The target was a C-C motif chemokine from a cartilaginous fish (Chondrichthyes), one of a family of small proteins that guide the movement of immune cells. Its site comprised a basic loop running into a short helical turn, a neighbouring loop and strand, and one face of a longer helix. The binder was an antibody Fv made of a heavy chain (HC) and a light chain (LC) variable domain, each numbered sequentially from its first residue. All structures here were modeled, and every binding outcome is a prediction drawn from those models rather than a measurement.

Target sequence: MSALRKLVVTLLFSMLMLNMLDDSAFALDCCLRYSNKRLPFRLISGYVQQQSNEICDIDAIVFYTVGDQAICANPDSRWVKVALKLMSKKLEEMSLD

Starting design: VH: QVQLQQSGAELVRPGTSVKISCKASGYTFTHGLMGWVKQRPGHGLEWIGDIIPRNGKTNYNEKFKGKATLTADTSSSTAYMQLSSLTSEDSAVYFCATEIGTDTYWGQGTTLTVSS VL: DIQMTQSSSSFSVSLGDRTTITCKASEDIYGYLAWFQQKPGNAPRLLISGATDLKTGVPSRFSGSGSGKDYTLSITSLQTEDVATYYCQQTYTKTLTFGGGTKLEIK

In the starting model, target R42 on the helical turn formed salt bridges with HC D50 and E99 and was also met by LC CDR3. LC Y32 lay against target R38 to F41, and LC Y30 against V82 and L86 of the longer helix. HC L33 packed on target L43, while HC H31, I52 and R54 covered target V66, D68 and Q69. Each step made one or more substitutions in the best design so far, called the template, and was compared with it.

The first step, HC T102K in CDR3, was expected to reduce affinity sharply. The threonine had rested against target K37, whereas the lysine variant could not be placed on the target with confidence. Repulsion from target K37 and R38 was a plausible cause, though there was no reliable structure to confirm it. The starting design remained the template.

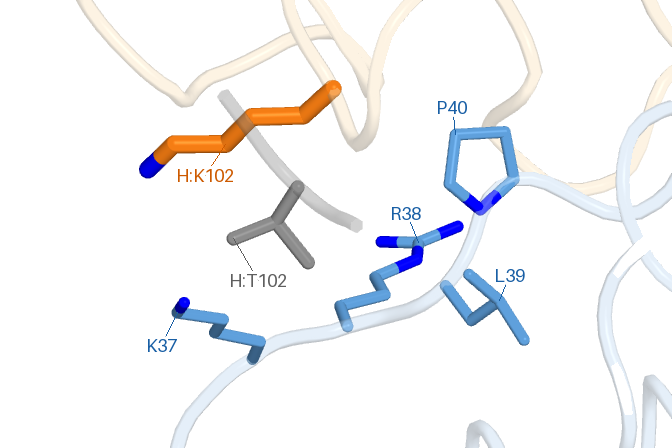
HC T102K is shown with target K37 to P40, with the old side chain in gray, the new one in orange and target residues in blue. The close-ups each come from a single predicted structure, whose polar contacts are dashed; the description keeps to bonds found in a majority of the models.

HC T102D and D103N were made together, and the predicted effect was positive. D102 still packed against target K37, and position 103 had no persistent contact as either residue. Elsewhere, LC T52 gained a hydrogen bond to target R38, and LC D53 gained packing and a salt bridge with it. The pair shifted a negative charge one position along, toward the basic loop. An electrostatic benefit would fit the opposite result with lysine, but neither substitution was tested alone. Both entered the template.

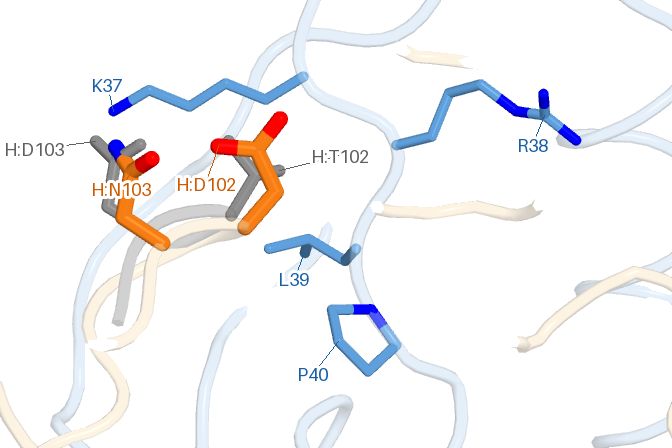
HC T102D and D103N are shown with target K37, R38, L39 and P40.

LC L96I, in CDR3, was disfavored by the calculation. Isoleucine packed against target R42 as leucine had, while the more distant hydrogen bond from LC T52 to target R38 disappeared. Isoleucine branches closer to the backbone and may have fitted less comfortably beside the arginine, although the local contacts showed no clear cause. Leucine was kept.

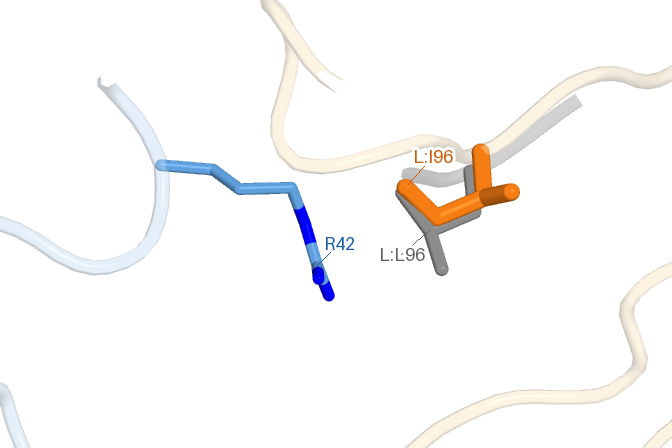
LC L96I is shown beside target R42.

Affinity was expected to rise with LC Y32F in CDR1. The ring stayed against target P40 and F41, having lost only its hydroxyl. LC T91 gained backbone hydrogen bonds with target F41 and R42, and HC E99 came to pack on target L43, while a backbone hydrogen bond from LC G50 to target R38 was lost. A hydroxyl is costly to bury without a partner, so removing it may have let this nonpolar patch, and the CDR3 backbone beside it, settle more closely. F32 was carried forward.

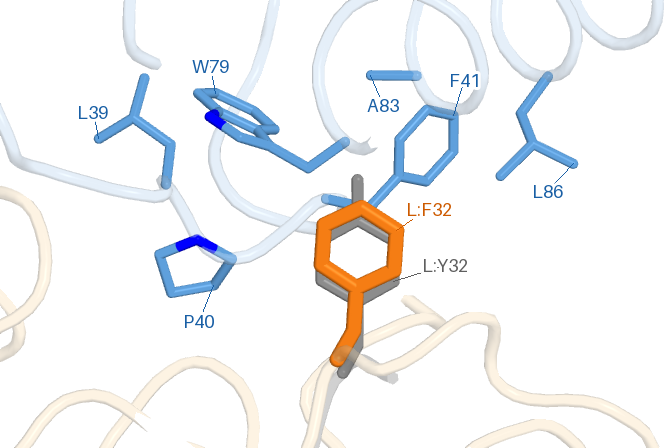
LC Y32F is shown among target L39, P40, F41, W79, A83 and L86.

HC R54K, in CDR2, left predicted affinity essentially unchanged. Arginine had donated a hydrogen bond to the backbone of target V66 and packed on G67 and D68. Lysine replaced these contacts with a salt bridge to D68, and the bond from LC G50 to target R38 returned. The two basic side chains apparently offered comparable ways of engaging this part of the site, and the template kept arginine.

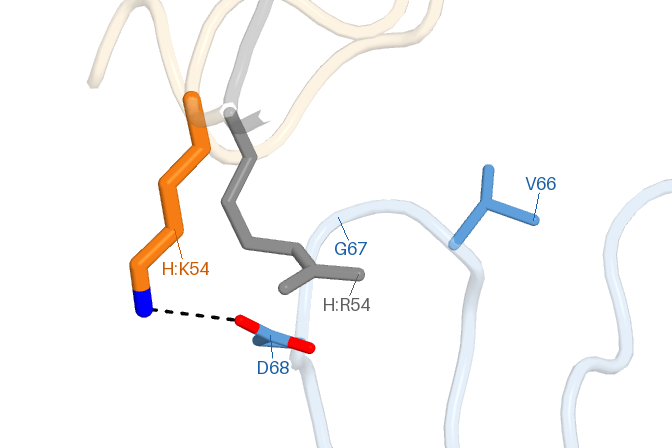
HC R54K is shown with target V66, G67 and D68.

For LC L96R, the predicted effect was strongly negative. Leucine had supplied a nonpolar surface for target R42, and with arginine in its place no dependable binding arrangement emerged. A long, positive side chain would probably crowd and repel R42. Together with the isoleucine result, this suggested a position sensitive to both shape and charge, and the substitution was dropped.

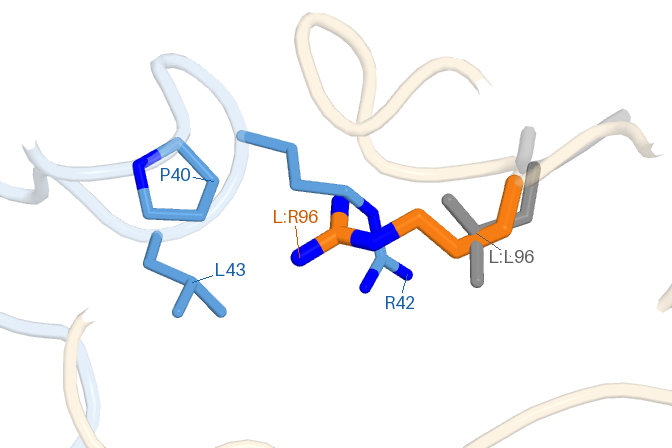
LC L96R, laid onto the earlier design's pose, is shown with target P40, R42 and L43.

The calculation strongly disfavored the combination of LC Y92W and T93V in CDR3. Tryptophan kept the tyrosine's packing on target F41 and L86 but lost its backbone hydrogen bond with R42. V93 only grazed R42, where threonine had made a backbone hydrogen bond. The bonds from LC T91 and K94 to R42 also went, as did the packing of LC D53 on target R38. Side chains can evidently alter what their backbone reaches, although the disruption could not be assigned to either one. Neither was retained.

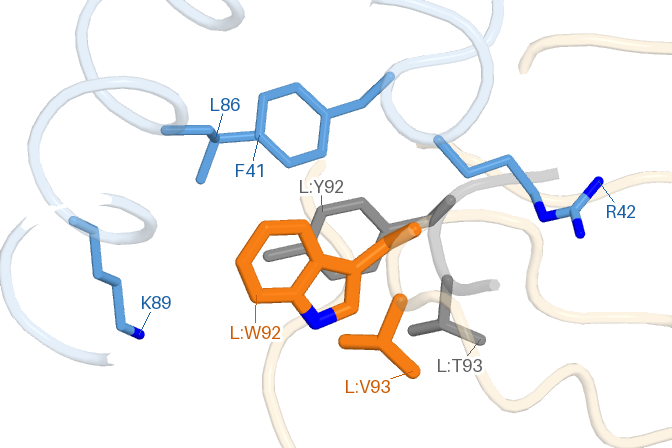
LC Y92W and T93V are shown with target F41, R42, L86 and K89.

HC L33E, in CDR1, was expected to reduce affinity. Glutamate formed a salt bridge with target R42 and packed on V66, but gave up the leucine's contact with L43. HC E99 also lost its packing on L43, and LC K94 its backbone bond to R42. Since HC D50 and E99 already paired with that arginine, another carboxylate probably added too little to repay the loss of hydrophobic cover. The template was unchanged.

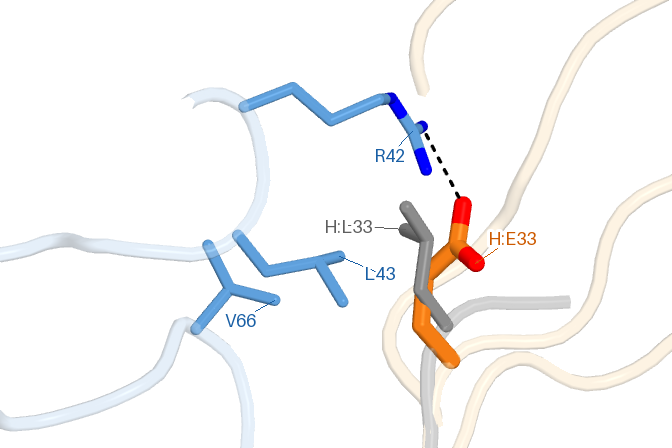
HC L33E is shown with target R42, L43 and V66.

With LC Y30W in CDR1, the calculation registered no appreciable difference. Tryptophan lay on target V82 and L86 just as tyrosine had, and the larger ring found no new partner. This face of the helix seemed to accept either aromatic residue, and tyrosine stayed.

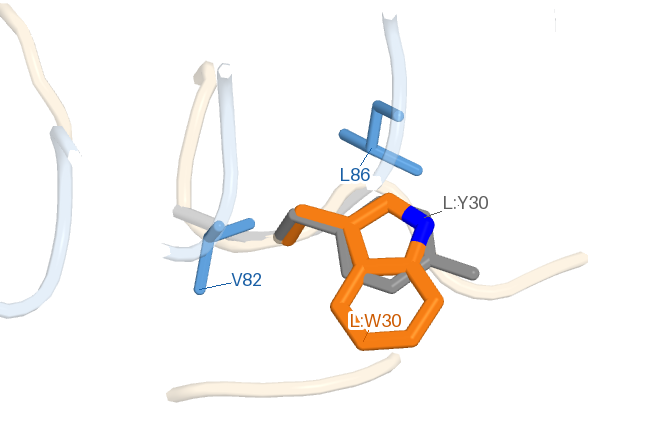
LC Y30W is shown against target V82 and L86.

The next step joined LC D53E in CDR2 with LC Y92T, and its predicted effect was neutral. E53 lost the packing and salt bridge with target R38 and merely brushed N36. T92 gave up the ring's contacts with target F41 and L86 but preserved the backbone bond with R42. Meanwhile LC F32 reached target W79, and LC G50 again bonded to R38. Gains may have balanced losses, or the lost contacts may have mattered little. The pair was not adopted.

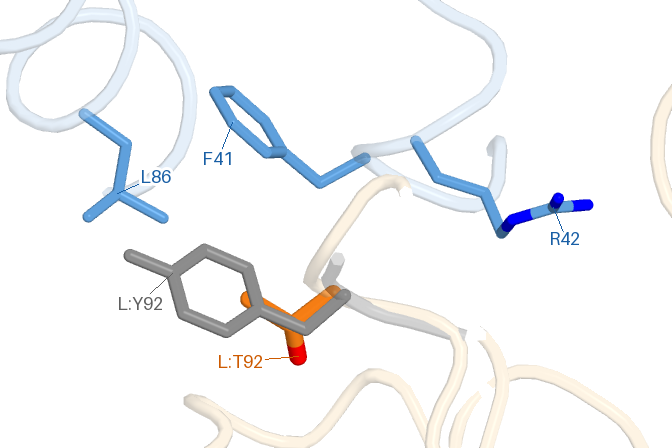
LC Y92T is shown with target F41, R42 and L86.

A large loss of affinity was predicted for HC D50E combined with LC T91V. The longer E50 kept the salt bridge with target R42 and added packing. V91 still touched target P40 but lacked the threonine's backbone bonds with F41 and R42. Contacts shifted widely: HC R54 traded its bond to target V66 for a salt bridge with D68, LC Y30 and F32 gained contacts with R38, and packing on L43 and L86 diminished. Either substitution might have displaced the binder around R42, and both were set aside.

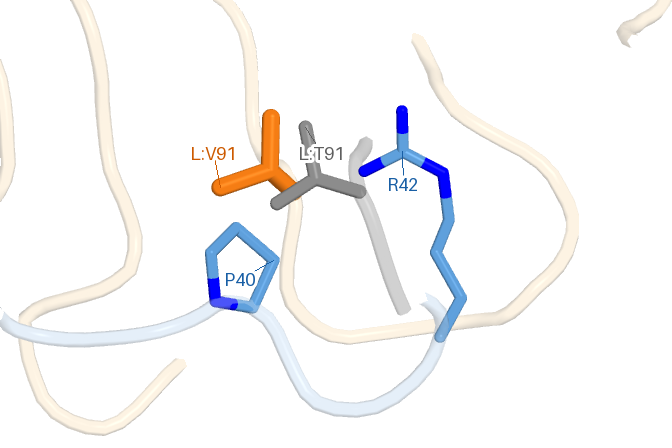
LC T91V is shown with target P40 and R42.

LC K94Y, in CDR3, was also expected to reduce affinity greatly. Tyrosine packed on target R42 and K90 and hydrogen-bonded to K90, an apparently attractive replacement for a lysine near another lysine. However, the backbone bond from position 94 to R42 vanished, along with that from LC T91 to target F41. Packing of HC E99 on target L43 and of LC Y92 on L86 was lost too. The ring seemed to make its contacts at the expense of the loop's seating, so lysine remained.

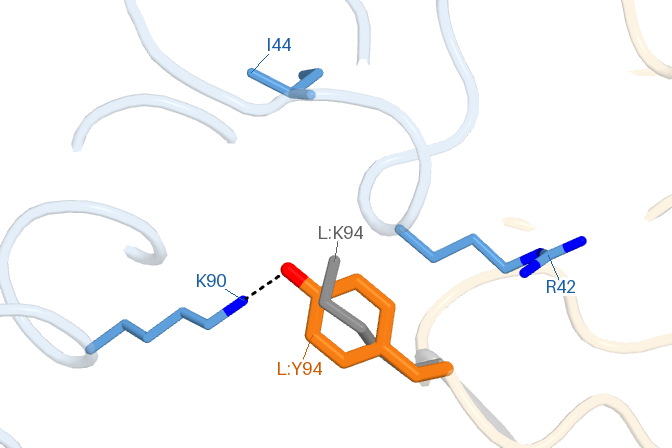
LC K94Y is shown with target R42, I44 and K90.

The predicted effect of LC G50D, in CDR2, was markedly negative. Glycine had only skimmed target R38. Aspartate packed against it without forming a salt bridge, while LC D53 lost both its packing and its salt bridge there, and LC Y30 lost contact with target L86. Despite the complementary charge, a side chain here may have occupied space that the arginine needed. Glycine was retained.

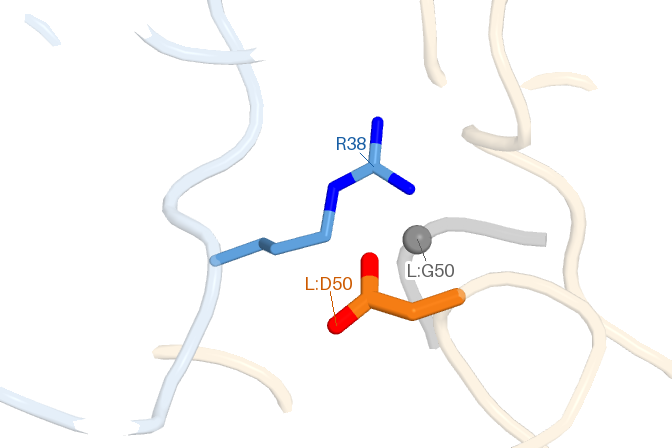
LC G50D is shown beside target R38.

When LC F32W was made together with LC K94Y, the pair was disfavored by the calculation. W32 kept the contacts with target P40 and F41, extended to V82, A83 and L86, and hydrogen-bonded to the backbone of L39. Y94 again engaged target R42 and K90 in place of its backbone bond, and LC T91 lost its bonds with F41 and R42. The penalty was smaller than for K94Y alone on the same template, suggesting that the indole offset part of it. F32W was not tested by itself, and neither substitution was kept.

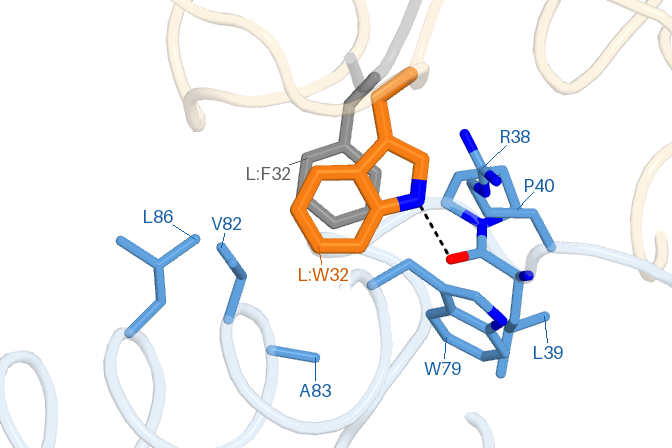
LC F32W is shown among target R38, L39, P40, W79, V82, A83 and L86.

LC Y92K was expected to enhance affinity. Lysine gave up the tyrosine's packing on target F41 and L86 but held the backbone bond with R42, and LC F32 now packed on L86. This agreed with the earlier variants at position 92, in which the backbone bond survived in the neutral threonine pair and was absent in the disfavored tryptophan pair. The backbone thus appeared more important than the ring, though the contacts did not establish why lysine was an improvement. K92 joined the template.

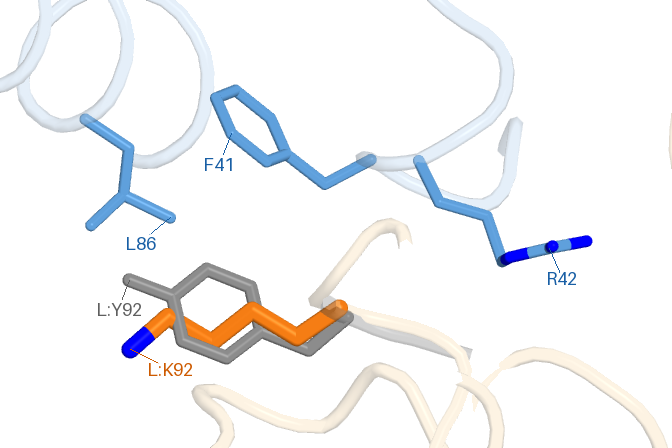
LC Y92K is shown with target F41, R42 and L86.

HC G101E and D102G, made together in CDR3, had a strongly negative predicted effect. G101 had lightly touched target L39, P40 and L43, with D102 resting on K37. Afterward E101 packed on K37 and formed a salt bridge with it, while G102 only skirted R38 to P40. HC R54 gained packing on target G67, and LC K94 was no longer close to K90. These seemingly benign changes did not explain the result, although moving a glycine could have altered the shapes available to the loop. The template stood.

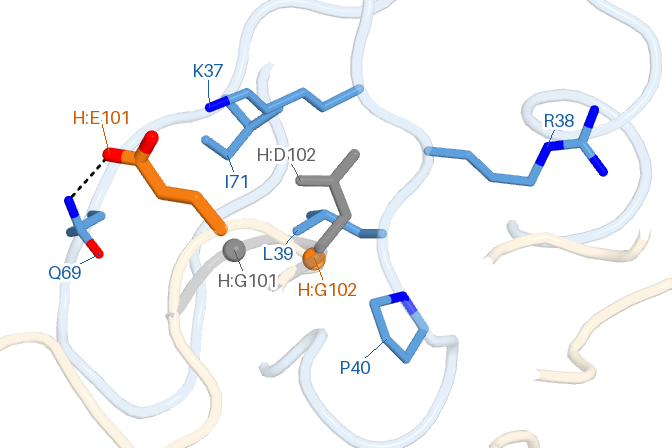
HC G101E and D102G are shown with target K37 to P40, Q69 and I71.

The best design overall carried HC T102D and D103N with LC Y32F and Y92K. The calculation favored it over the starting design by a wide margin, and its interface was modeled with confidence.

Final design: VH: QVQLQQSGAELVRPGTSVKISCKASGYTFTHGLMGWVKQRPGHGLEWIGDIIPRNGKTNYNEKFKGKATLTADTSSSTAYMQLSSLTSEDSAVYFCATEIGDNTYWGQGTTLTVSS VL: DIQMTQSSSSFSVSLGDRTTITCKASEDIYGFLAWFQQKPGNAPRLLISGATDLKTGVPSRFSGSGSGKDYTLSITSLQTEDVATYYCQQTKTKTLTFGGGTKLEIK

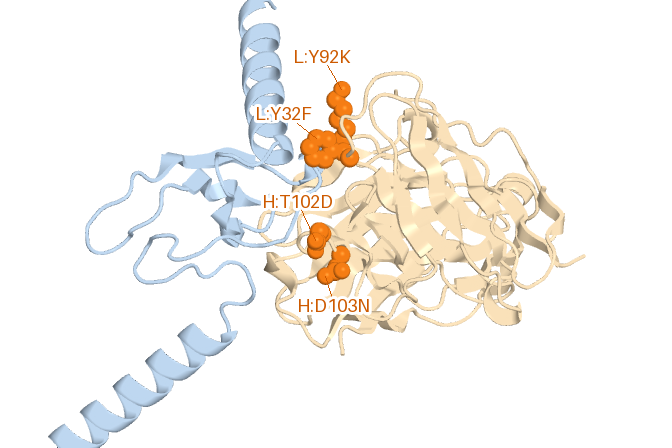
The whole final complex is shown with the target in pale blue, the binder in pale orange and the side chains that differ from the start as orange spheres.

The predictions favored a binder organized around target R42, with carboxylates at HC 50 and 99, leucine at LC 96, and the backbone of LC 91 to 94 hydrogen-bonded to the F41 and R42 turn. Threonines at LC 91 and 93 and lysines at LC 92 and 94 were compatible with that arrangement. The nonpolar surface was best served by phenylalanine at LC 32 against target P40, F41 and L86, tyrosine or tryptophan at LC 30 against V82 and L86, and leucine at HC 33 against L43. Near target K37 and R38, the favored arrangement had aspartate at HC 102 with asparagine at 103, and glycines at HC 101 and LC 50. Either arginine or lysine served at HC 54 beside target D68.

The calculations argued against positive charge at HC 102 or LC 96, isoleucine at LC 96, tyrosine at LC 94, and carboxylates at HC 33 or LC 50. A new salt bridge or a larger contact surface was no assurance of better predicted affinity, and every variant seen to lose backbone hydrogen bonds between LC CDR3 and the target's helical turn was disfavored.